# Side-chain substitutions in a minibinder directed at ComJ

The target is competence protein J (ComJ) from Bacillales.

Target sequence: MDSTPVTQEVDMILSHHQLQVRSRDFNEDFCQWGDINVAQGVILHPGYITLDPLLEDTFGACVKLSLRDQFQEDGLAQRRLVVPFEVMERDRLEVLSVQKSFPIELPLENGNYALYFEIAVDKEVYCRLTFVATEERIQPKFLMNDDWGAIEDQLIVEGYR

Starting minibinder sequence: RTELEVLVEEALETARTNKEIVKEDEEAAEEIQIIIEKLEEIEEEAGEPNPELEDIAHLLLQISVILLKQSQGVNQ

This is the structural model for those sequences.
Amino acid sequence: MDSTPVTQEVDMILSHHQLQVRSRDFNEDFCQWGDINVAQGVILHPGYITLDPLLEDTFGACVKLSLRDQFQEDGLAQRRLVVPFEVMERDRLEVLSVQKSFPIELPLENGNYALYFEIAVDKEVYCRLTFVATEERIQPKFLMNDDWGAIEDQLIVEGYR
Amino acid sequence: RTELEVLVEEALETARTNKEIVKEDEEAAEEIQIIIEKLEEIEEEAGEPNPELEDIAHLLLQISVILLKQSQGVNQ
């Protein structure tokens, strides 16, 4: 018997700078955009990540989630980054925009993950969110140079900044 | 009155202020107007508690903040 699929796709309308992945309750303090957060396109809190999907002010995109043993880069990515993501409460595990939230149905367990985020275009815009279980918290960083100012291996600043 | 009513009222006041500040940046002002319209839709339902709409109102408020900061060149 093949293993269960470790992928999930959701069609989302992404509004201005806010694609969120969380494993805990909404907290307004985790949604605040400081100057550094705006410049890097990321707000990073434990179990609560906000990502700027960048490409347009409001657009539809397929958001492709996966749980993998190893990250596999998308050759069409225009931005790639990795952040630590802690699964704190499995029943609060969601991906959301200001339009709608979706439960993440991947078989994640409580614990530490590396969450890889990629923005890509292949006729249509899509985003990839790849979870890889880790034993320890990883260092958040950009994984490529891009047209929005990211430099490969540049660290992502955590928290409200 | 509900927590949602209070939040939406404050979010609308802030978004309308942010729109006035960026009025010379037509693209930013148009996008903030979209935020205002979504908040007005939430306001129509704010008489009943609704945690999902509270979350959405907070996020919409923060989009107006992002649009203001980008219009003023804060992320340079």

All structures and binding effects described here are predicted by computation, and none comes from experimental measurement.

## 1. Q62E/V74L

The starting design is the first parent, the design against which a variant is judged until a better one replaces it. Q62E/V74L makes binder Gln62, in helix 3, acidic and enlarges Val74, in the terminal loop. The parent has no reliably predicted position on ComJ, so neither original residue has assignable contacts. The variant scores below the parent and is set aside. Its placement is also uncertain, and the effects of the two substitutions cannot be separated.

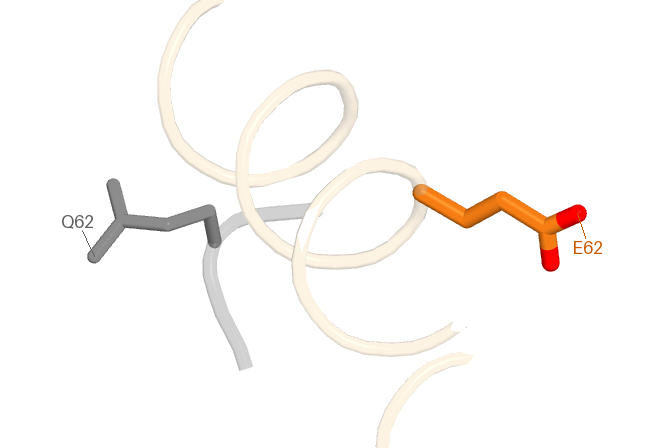
Q62E with the parent overlaid on the variant's pose, the old side chain gray and the new one orange; target residues, blue in close-ups, are here too distant to be drawn. Here and below, any dashes link polar atoms that lie close in one sampled model; some don't hold up in repeat predictions, and the text doesn't count them.

## 2. L59Q

Binder Leu59, in helix 3 and without a defined partner on the target, becomes glutamine. The substitution is predicted to be damaging. No dependable complex emerges, but exchanging a hydrocarbon side chain for an amide may remove useful nonpolar surface.

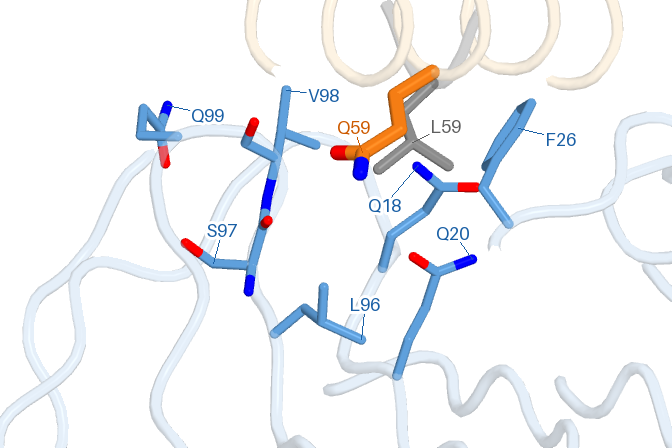
L59Q among target residues including Gln18, Phe26, Leu96 and Val98.

## 3. L59K

The same leucine now becomes lysine, which has a long aliphatic stem and a positive tip. The calculation disfavors this variant, and its docking remains unresolved. Since a neutral amide and a cation both fall below leucine, the position may prefer a nonpolar side chain.

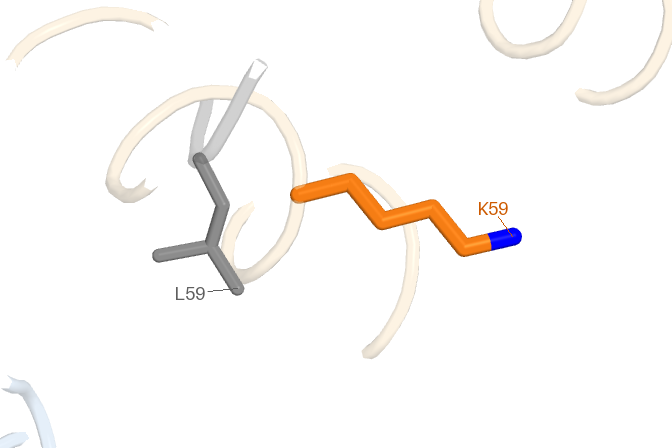
L59K with the parent superposed on the variant's pose and no target residue near enough to show.

## 4. L59Y/N75M

This step puts tyrosine at binder position 59 and methionine in place of the loop residue Asn75, neither of which has established contacts. The pair is computed to be unfavorable and yields no trustworthy pose. The result is compatible with a preference for leucine's compact aliphatic shape over an aromatic ring, although the methionine could also be responsible.

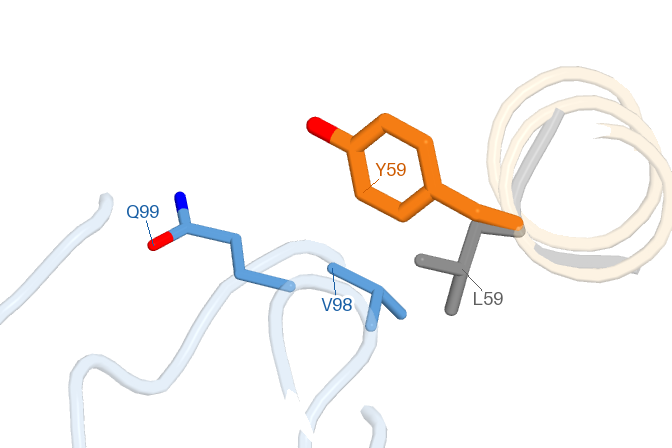
L59Y near target Val98 and Gln99, with the parent laid onto the variant's pose.

## 5. E31D

Glu31, in binder helix 2, has no identifiable partner in the parent. Aspartate shortens it by one methylene group and preserves its charge. The substitution is predicted to be tolerated, scoring about level with the parent, which is retained. The binder's position is still undetermined, and the length of this acidic side chain appears to matter little here.

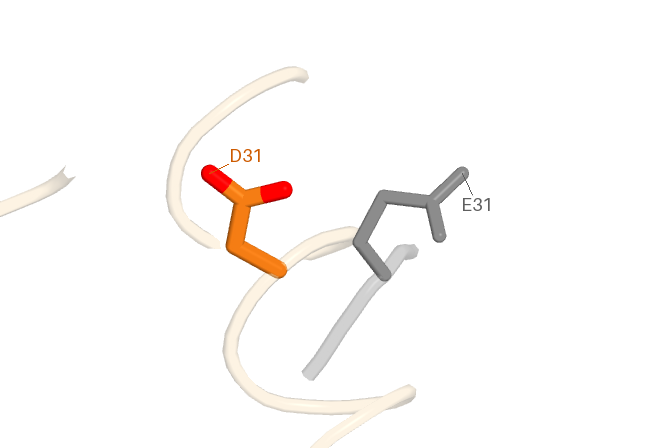
E31D with the parent aligned to the variant's pose; no target residue lies within drawing distance.

## 6. K38L

Further along helix 2, K38L replaces a positive residue of unknown contacts with a hydrophobic one. The variant scores below the parent. Leucine generally suits helices well, and without a credible model of the complex the decline has no evident structural explanation.

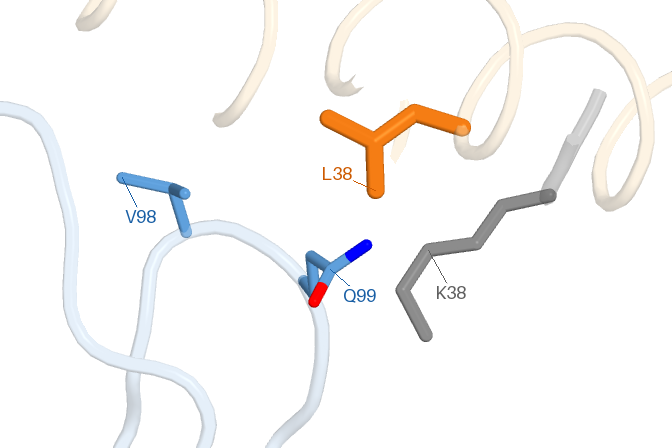
K38L beside target Val98 and Gln99, with the parent overlaid on the variant's pose.

## 7. E31G/Q62L

Binder Glu31 loses its side chain and Gln62 becomes leucine, again with no original contacts to refer to. The combination is disfavored by the calculation, and the binding geometry stays uncertain. Glycine may loosen helix 2, and leucine cannot form the side-chain hydrogen bonds available to glutamine, so either change could contribute.

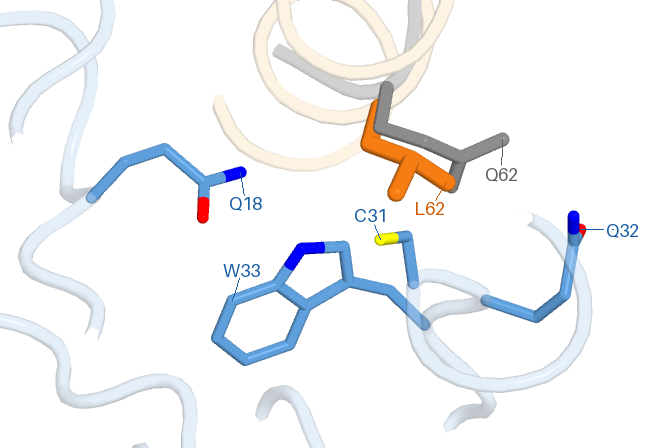
Q62L with target Gln18, Cys31, Gln32 and Trp33.

## 8. D55N/K69E

Two charges change in binder helix 3, at sites whose partners are undefined: Asp55 is neutralized to asparagine and Lys69 is reversed to glutamate. Together they are predicted to be damaging. No secure pose results. The binder gains net negative charge, which might suit the acidic target poorly, but neither substitution is isolated.

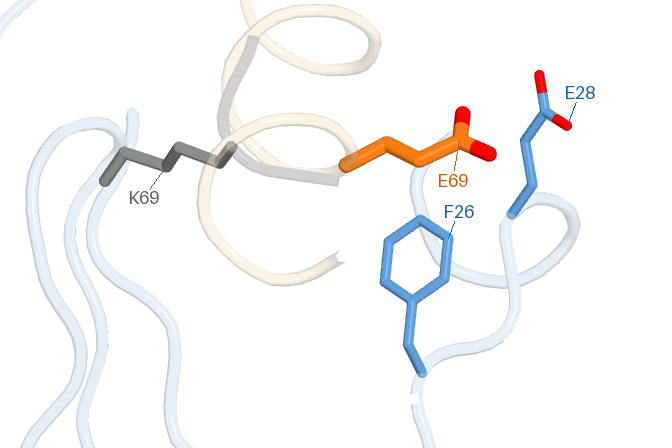
K69E near target Phe26 and Glu28, with the parent superposed on the variant's pose.

## 9. L60V/K69A

L60V/K69A shortens two side chains in helix 3 of the still unplaced parent. The pair is computed to be unfavorable, and the variant cannot be positioned reliably either. Valine's branching near the backbone makes it a poorer helix former than leucine, while alanine gives up both the reach and the charge of lysine. Both are plausible costs.

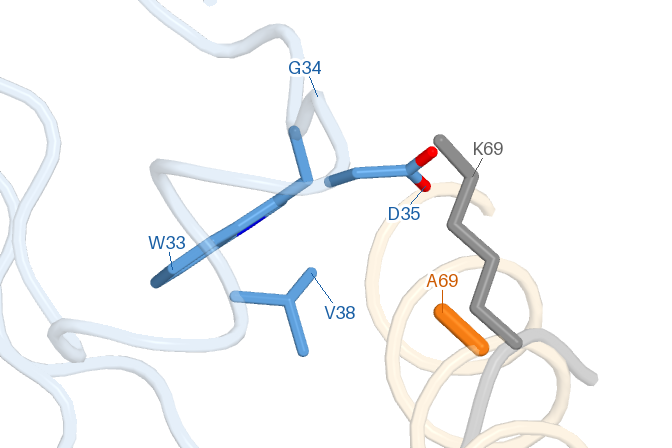
K69A with target Trp33, Gly34, Asp35 and Val38.

## 10. Q70L

Binder Gln70, near the end of helix 3 and with no assignable contacts, becomes leucine. The variant scores about the same as the parent and is not carried forward. Its orientation on ComJ remains doubtful, so this tolerance says little about the position's role in a well-defined complex.

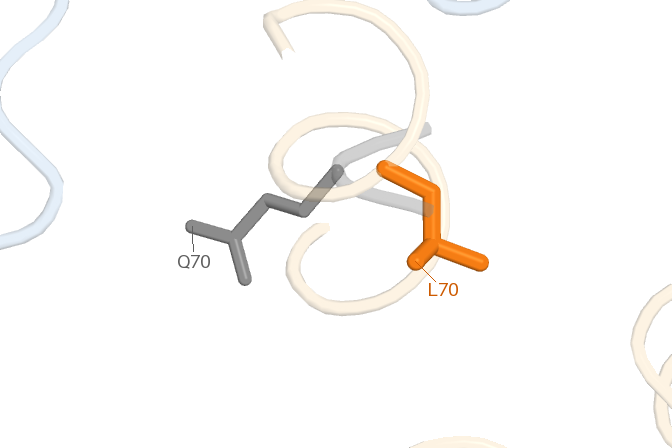
Q70L with the parent laid onto the variant's pose and no target residue close enough to appear.

## 11. K69V

Binder Lys69, its partners still unknown, is now changed on its own, to valine. The calculation disfavors the substitution. There are no dependable new contacts to examine, but the result suggests that lysine's charge, length or greater compatibility with a helix is useful here.

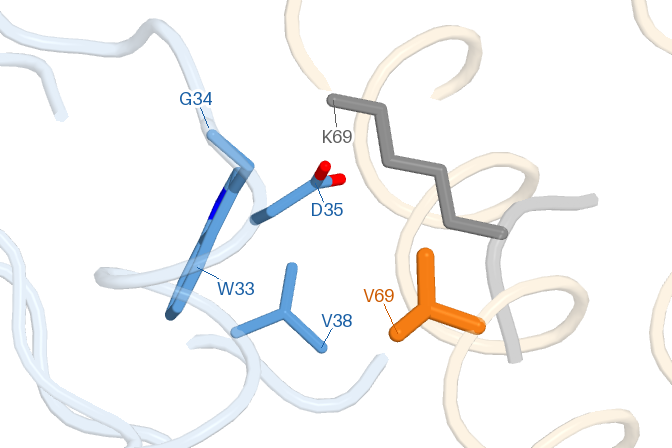
K69V alongside target Trp33, Gly34, Asp35 and Val38.

## 12. E31R/K69Q

This step reverses the charge of binder Glu31 with arginine and neutralizes Lys69 with glutamine, starting from the same undefined interface. The variant scores below the parent and lacks a convincing pose. Every variant without Lys69 has declined, which is consistent with a role for that lysine, although the arginine's share cannot be determined.

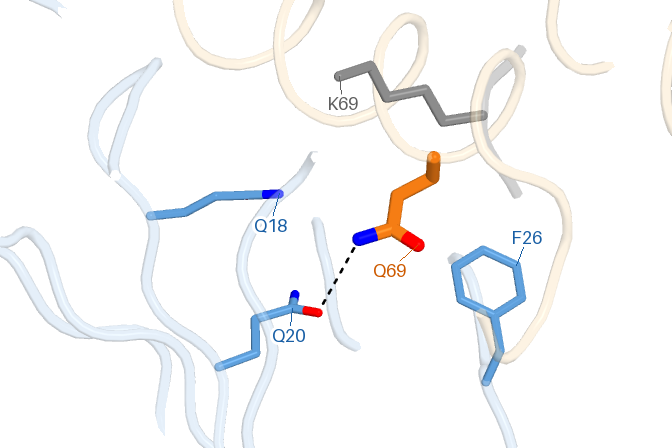
K69Q near target Gln18, Gln20 and Phe26, with the parent aligned to the variant's pose.

## 13. D55Q

Binder Asp55, in helix 3 and without known contacts, becomes glutamine, which is neutral and one methylene group longer. The substitution is predicted to be strongly advantageous, and this variant becomes the parent.

The complex is now modelled with confidence. Binder Gln55 forms a hydrogen bond with target Arg22 and rests against target Phe26. Charge alone would recommend aspartate beside an arginine, but the site also presents an aromatic surface. Glutamine probably satisfies both features, reaching the arginine with its amide while bringing an uncharged side chain against the ring.

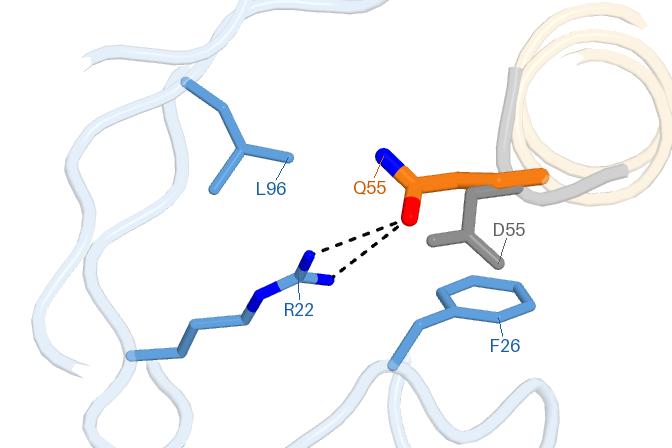
D55Q with target Arg22, Phe26 and Leu96.

## 14. Q70N

In the new parent, binder Gln70 only grazes target His17, Val38 and Asp52. Q70N keeps its amide on a shorter stem. The variant scores far below the parent and is discarded.

The binder can no longer be placed reliably, a loss that such marginal contacts do not explain. Asparagine is a poorer helix former than glutamine or the leucine tolerated in step 10, so it may disturb the end of helix 3, although leucine is assessed only in a different parent.

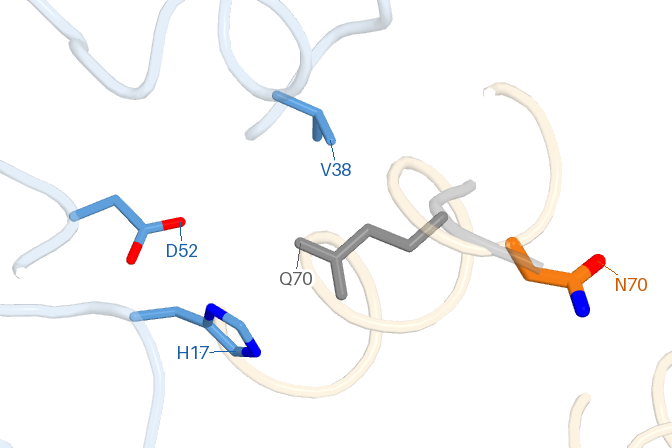
Q70N overlaid on the parent's pose, with target His17, Val38 and Asp52.

## 15. Q55N

The same shortening is applied to binder Gln55, the partner of target Arg22 and Phe26. It is computed to be highly unfavorable, and glutamine stays.

The defined binding mode disappears. Asparagine has the amide of glutamine but roughly the length of aspartate, so the gain in step 13 is unlikely to come from charge removal alone. Glutamine's extra reach, perhaps together with its better fit to a helix, appears to be needed.

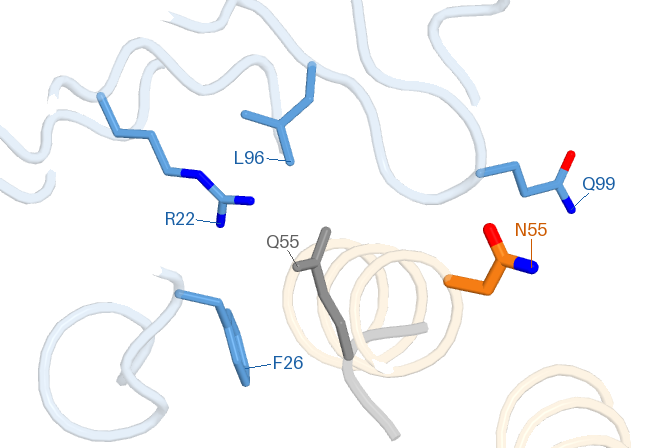
Q55N superposed on the parent's pose, with target Arg22, Phe26, Leu96 and Gln99.

## 16. Q55Y

Tyrosine next replaces binder Gln55, putting a ring and a hydroxyl where the parent meets target Arg22 and Phe26. The substitution is strongly disfavored by the calculation, and the parent is unchanged.

The binder adopts a different pose, in which Tyr55 lies against target Val98 and makes neither of glutamine's contacts. The rigid ring may be too bulky for the original arrangement. Of the four residues examined at this position, only glutamine seems to combine suitable length and flexibility.

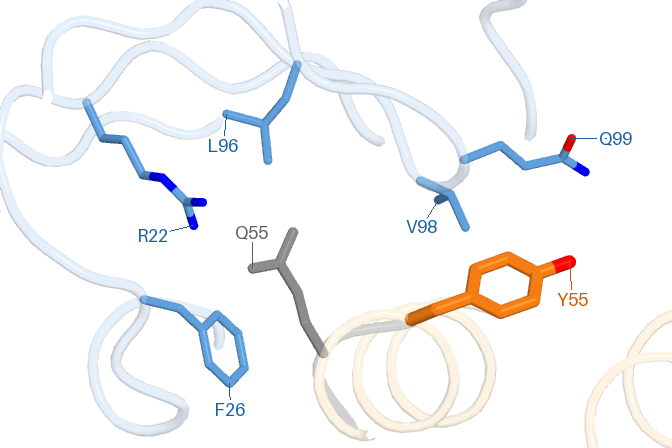
Q55Y with target Arg22, Phe26, Leu96, Val98 and Gln99.

## 17. E31R/K38E

Two charges are reversed in binder helix 2. In the parent, Glu31 hydrogen-bonds to target His16, while Lys38 makes only glancing contact with target Gln99. The double substitution scores above the parent and is carried forward with Gln55.

Binder Arg31 lies against target Glu56 and forms salt bridges with both Glu56 and Asp57. Binder Glu38 takes over hydrogen bonding to target His16 and also bonds to Gln99, and binder Ile35 gains contact with His16. Two interactions are lost: the hydrogen bond from binder His58 to target Gln32, and the packing of binder Val74 against target Ala39.

The substitutions plausibly cooperate, one complementing an acidic loop while the other keeps the histidine paired. Neither can be credited alone, since the only other variant with Arg31, in step 12, has a different parent and also lacks Lys69.

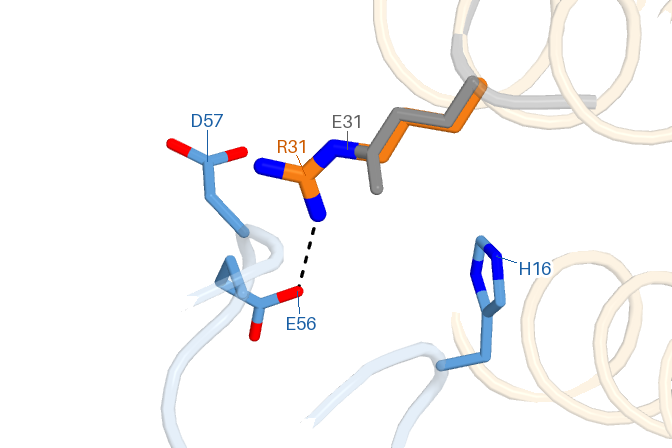
E31R with target His16, Glu56 and Asp57.

## 18. I63S

Binder Ile63, in helix 3, sits against target His16. I63S exchanges this branched hydrocarbon for a small side chain bearing a hydroxyl. The substitution is computed to be highly favorable and is retained.

Ser63 stays in contact with His16 and adds a hydrogen bond to it, while binder Ile66 gains packing against target Gln18. Histidine's ring nitrogens benefit from polar partners when buried, which isoleucine cannot provide. Serine probably meets that need, and its smaller volume may let the helix settle more closely onto the target.

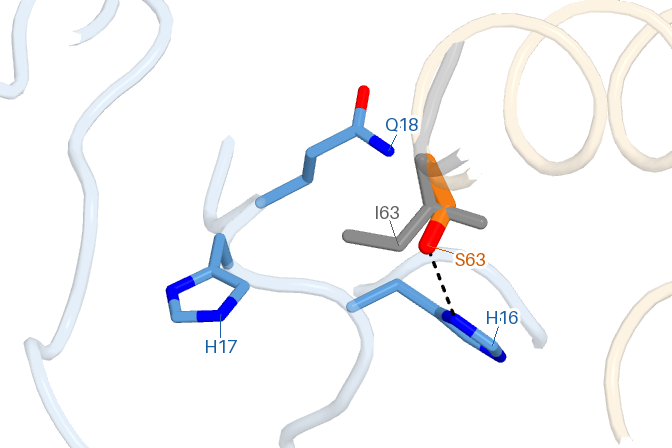
I63S with target His16, His17 and Gln18.

## The interface favored by the predictions

The best design overall carries E31R/K38E/D55Q/I63S. It scores far above the starting design and has a confidently predicted interface.

Final sequence: RTELEVLVEEALETARTNKEIVKEDEEAAERIQIIIEELEEIEEEAGEPNPELEQIAHLLLQSSVILLKQSQGVNQ

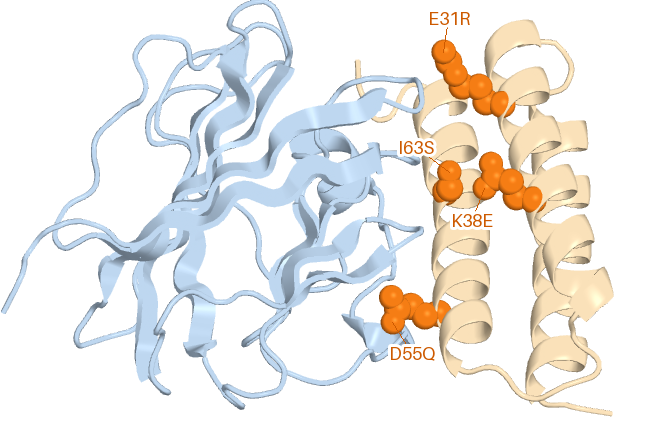
The whole final complex, with ComJ in pale blue, the binder in pale orange and the side chains that differ from the start as orange spheres.

The predictions favor a binder whose helix 3 carries most of the interface, with polar side chains of particular sizes at two sites. Position 55 is best served by glutamine, which spans target Arg22 and Phe26. Position 63 favors a small hydrogen-bonding residue, serine, against target His16. These preferences have the clearest support, because each rests on a large gain from a single substitution.

Nonpolar contacts surround these sites. Binder Leu59 packs against target Gln18, Cys31 and Val98 and makes a backbone hydrogen bond with Gln18. Binder Ile56 meets target Val98 and Gln99, Leu60 meets target His16 and Val98, and Ile66 covers target His17, Gln18 and Trp33. Val74, in the binder's terminal loop, contacts target Asp35, Val38 and, once more, Ala39. The model suggests keeping these positions aliphatic, although only Leu59 is examined by single substitutions.

Other polar residues extend the interface. Binder His58 lies against target Phe26 and Glu28, and binder Gln62 hydrogen-bonds to target Gln32 and the backbone of Trp33. Binder Lys69 forms a salt bridge with target Asp35 while lying along Gly34 and Val38. These contacts offer a possible reason for the earlier declines involving positions 62 and 69, though those variants have no reliable poses of their own. On helix 2, the calculation favors the pairing of a long cation at position 31, facing target Glu56 and Asp57, with a carboxylate at position 38. In the final model Glu38 keeps only its hydrogen bond to target His16, which binder Ile35 also contacts.

The predictions argue against shorter or aromatic side chains at position 55, polar or charged replacements for Leu59, a bulky hydrophobe such as isoleucine at position 63, and removal of Lys69. They also strongly disfavor asparagine at position 70, showing that a residue with little direct contact is not necessarily free to vary.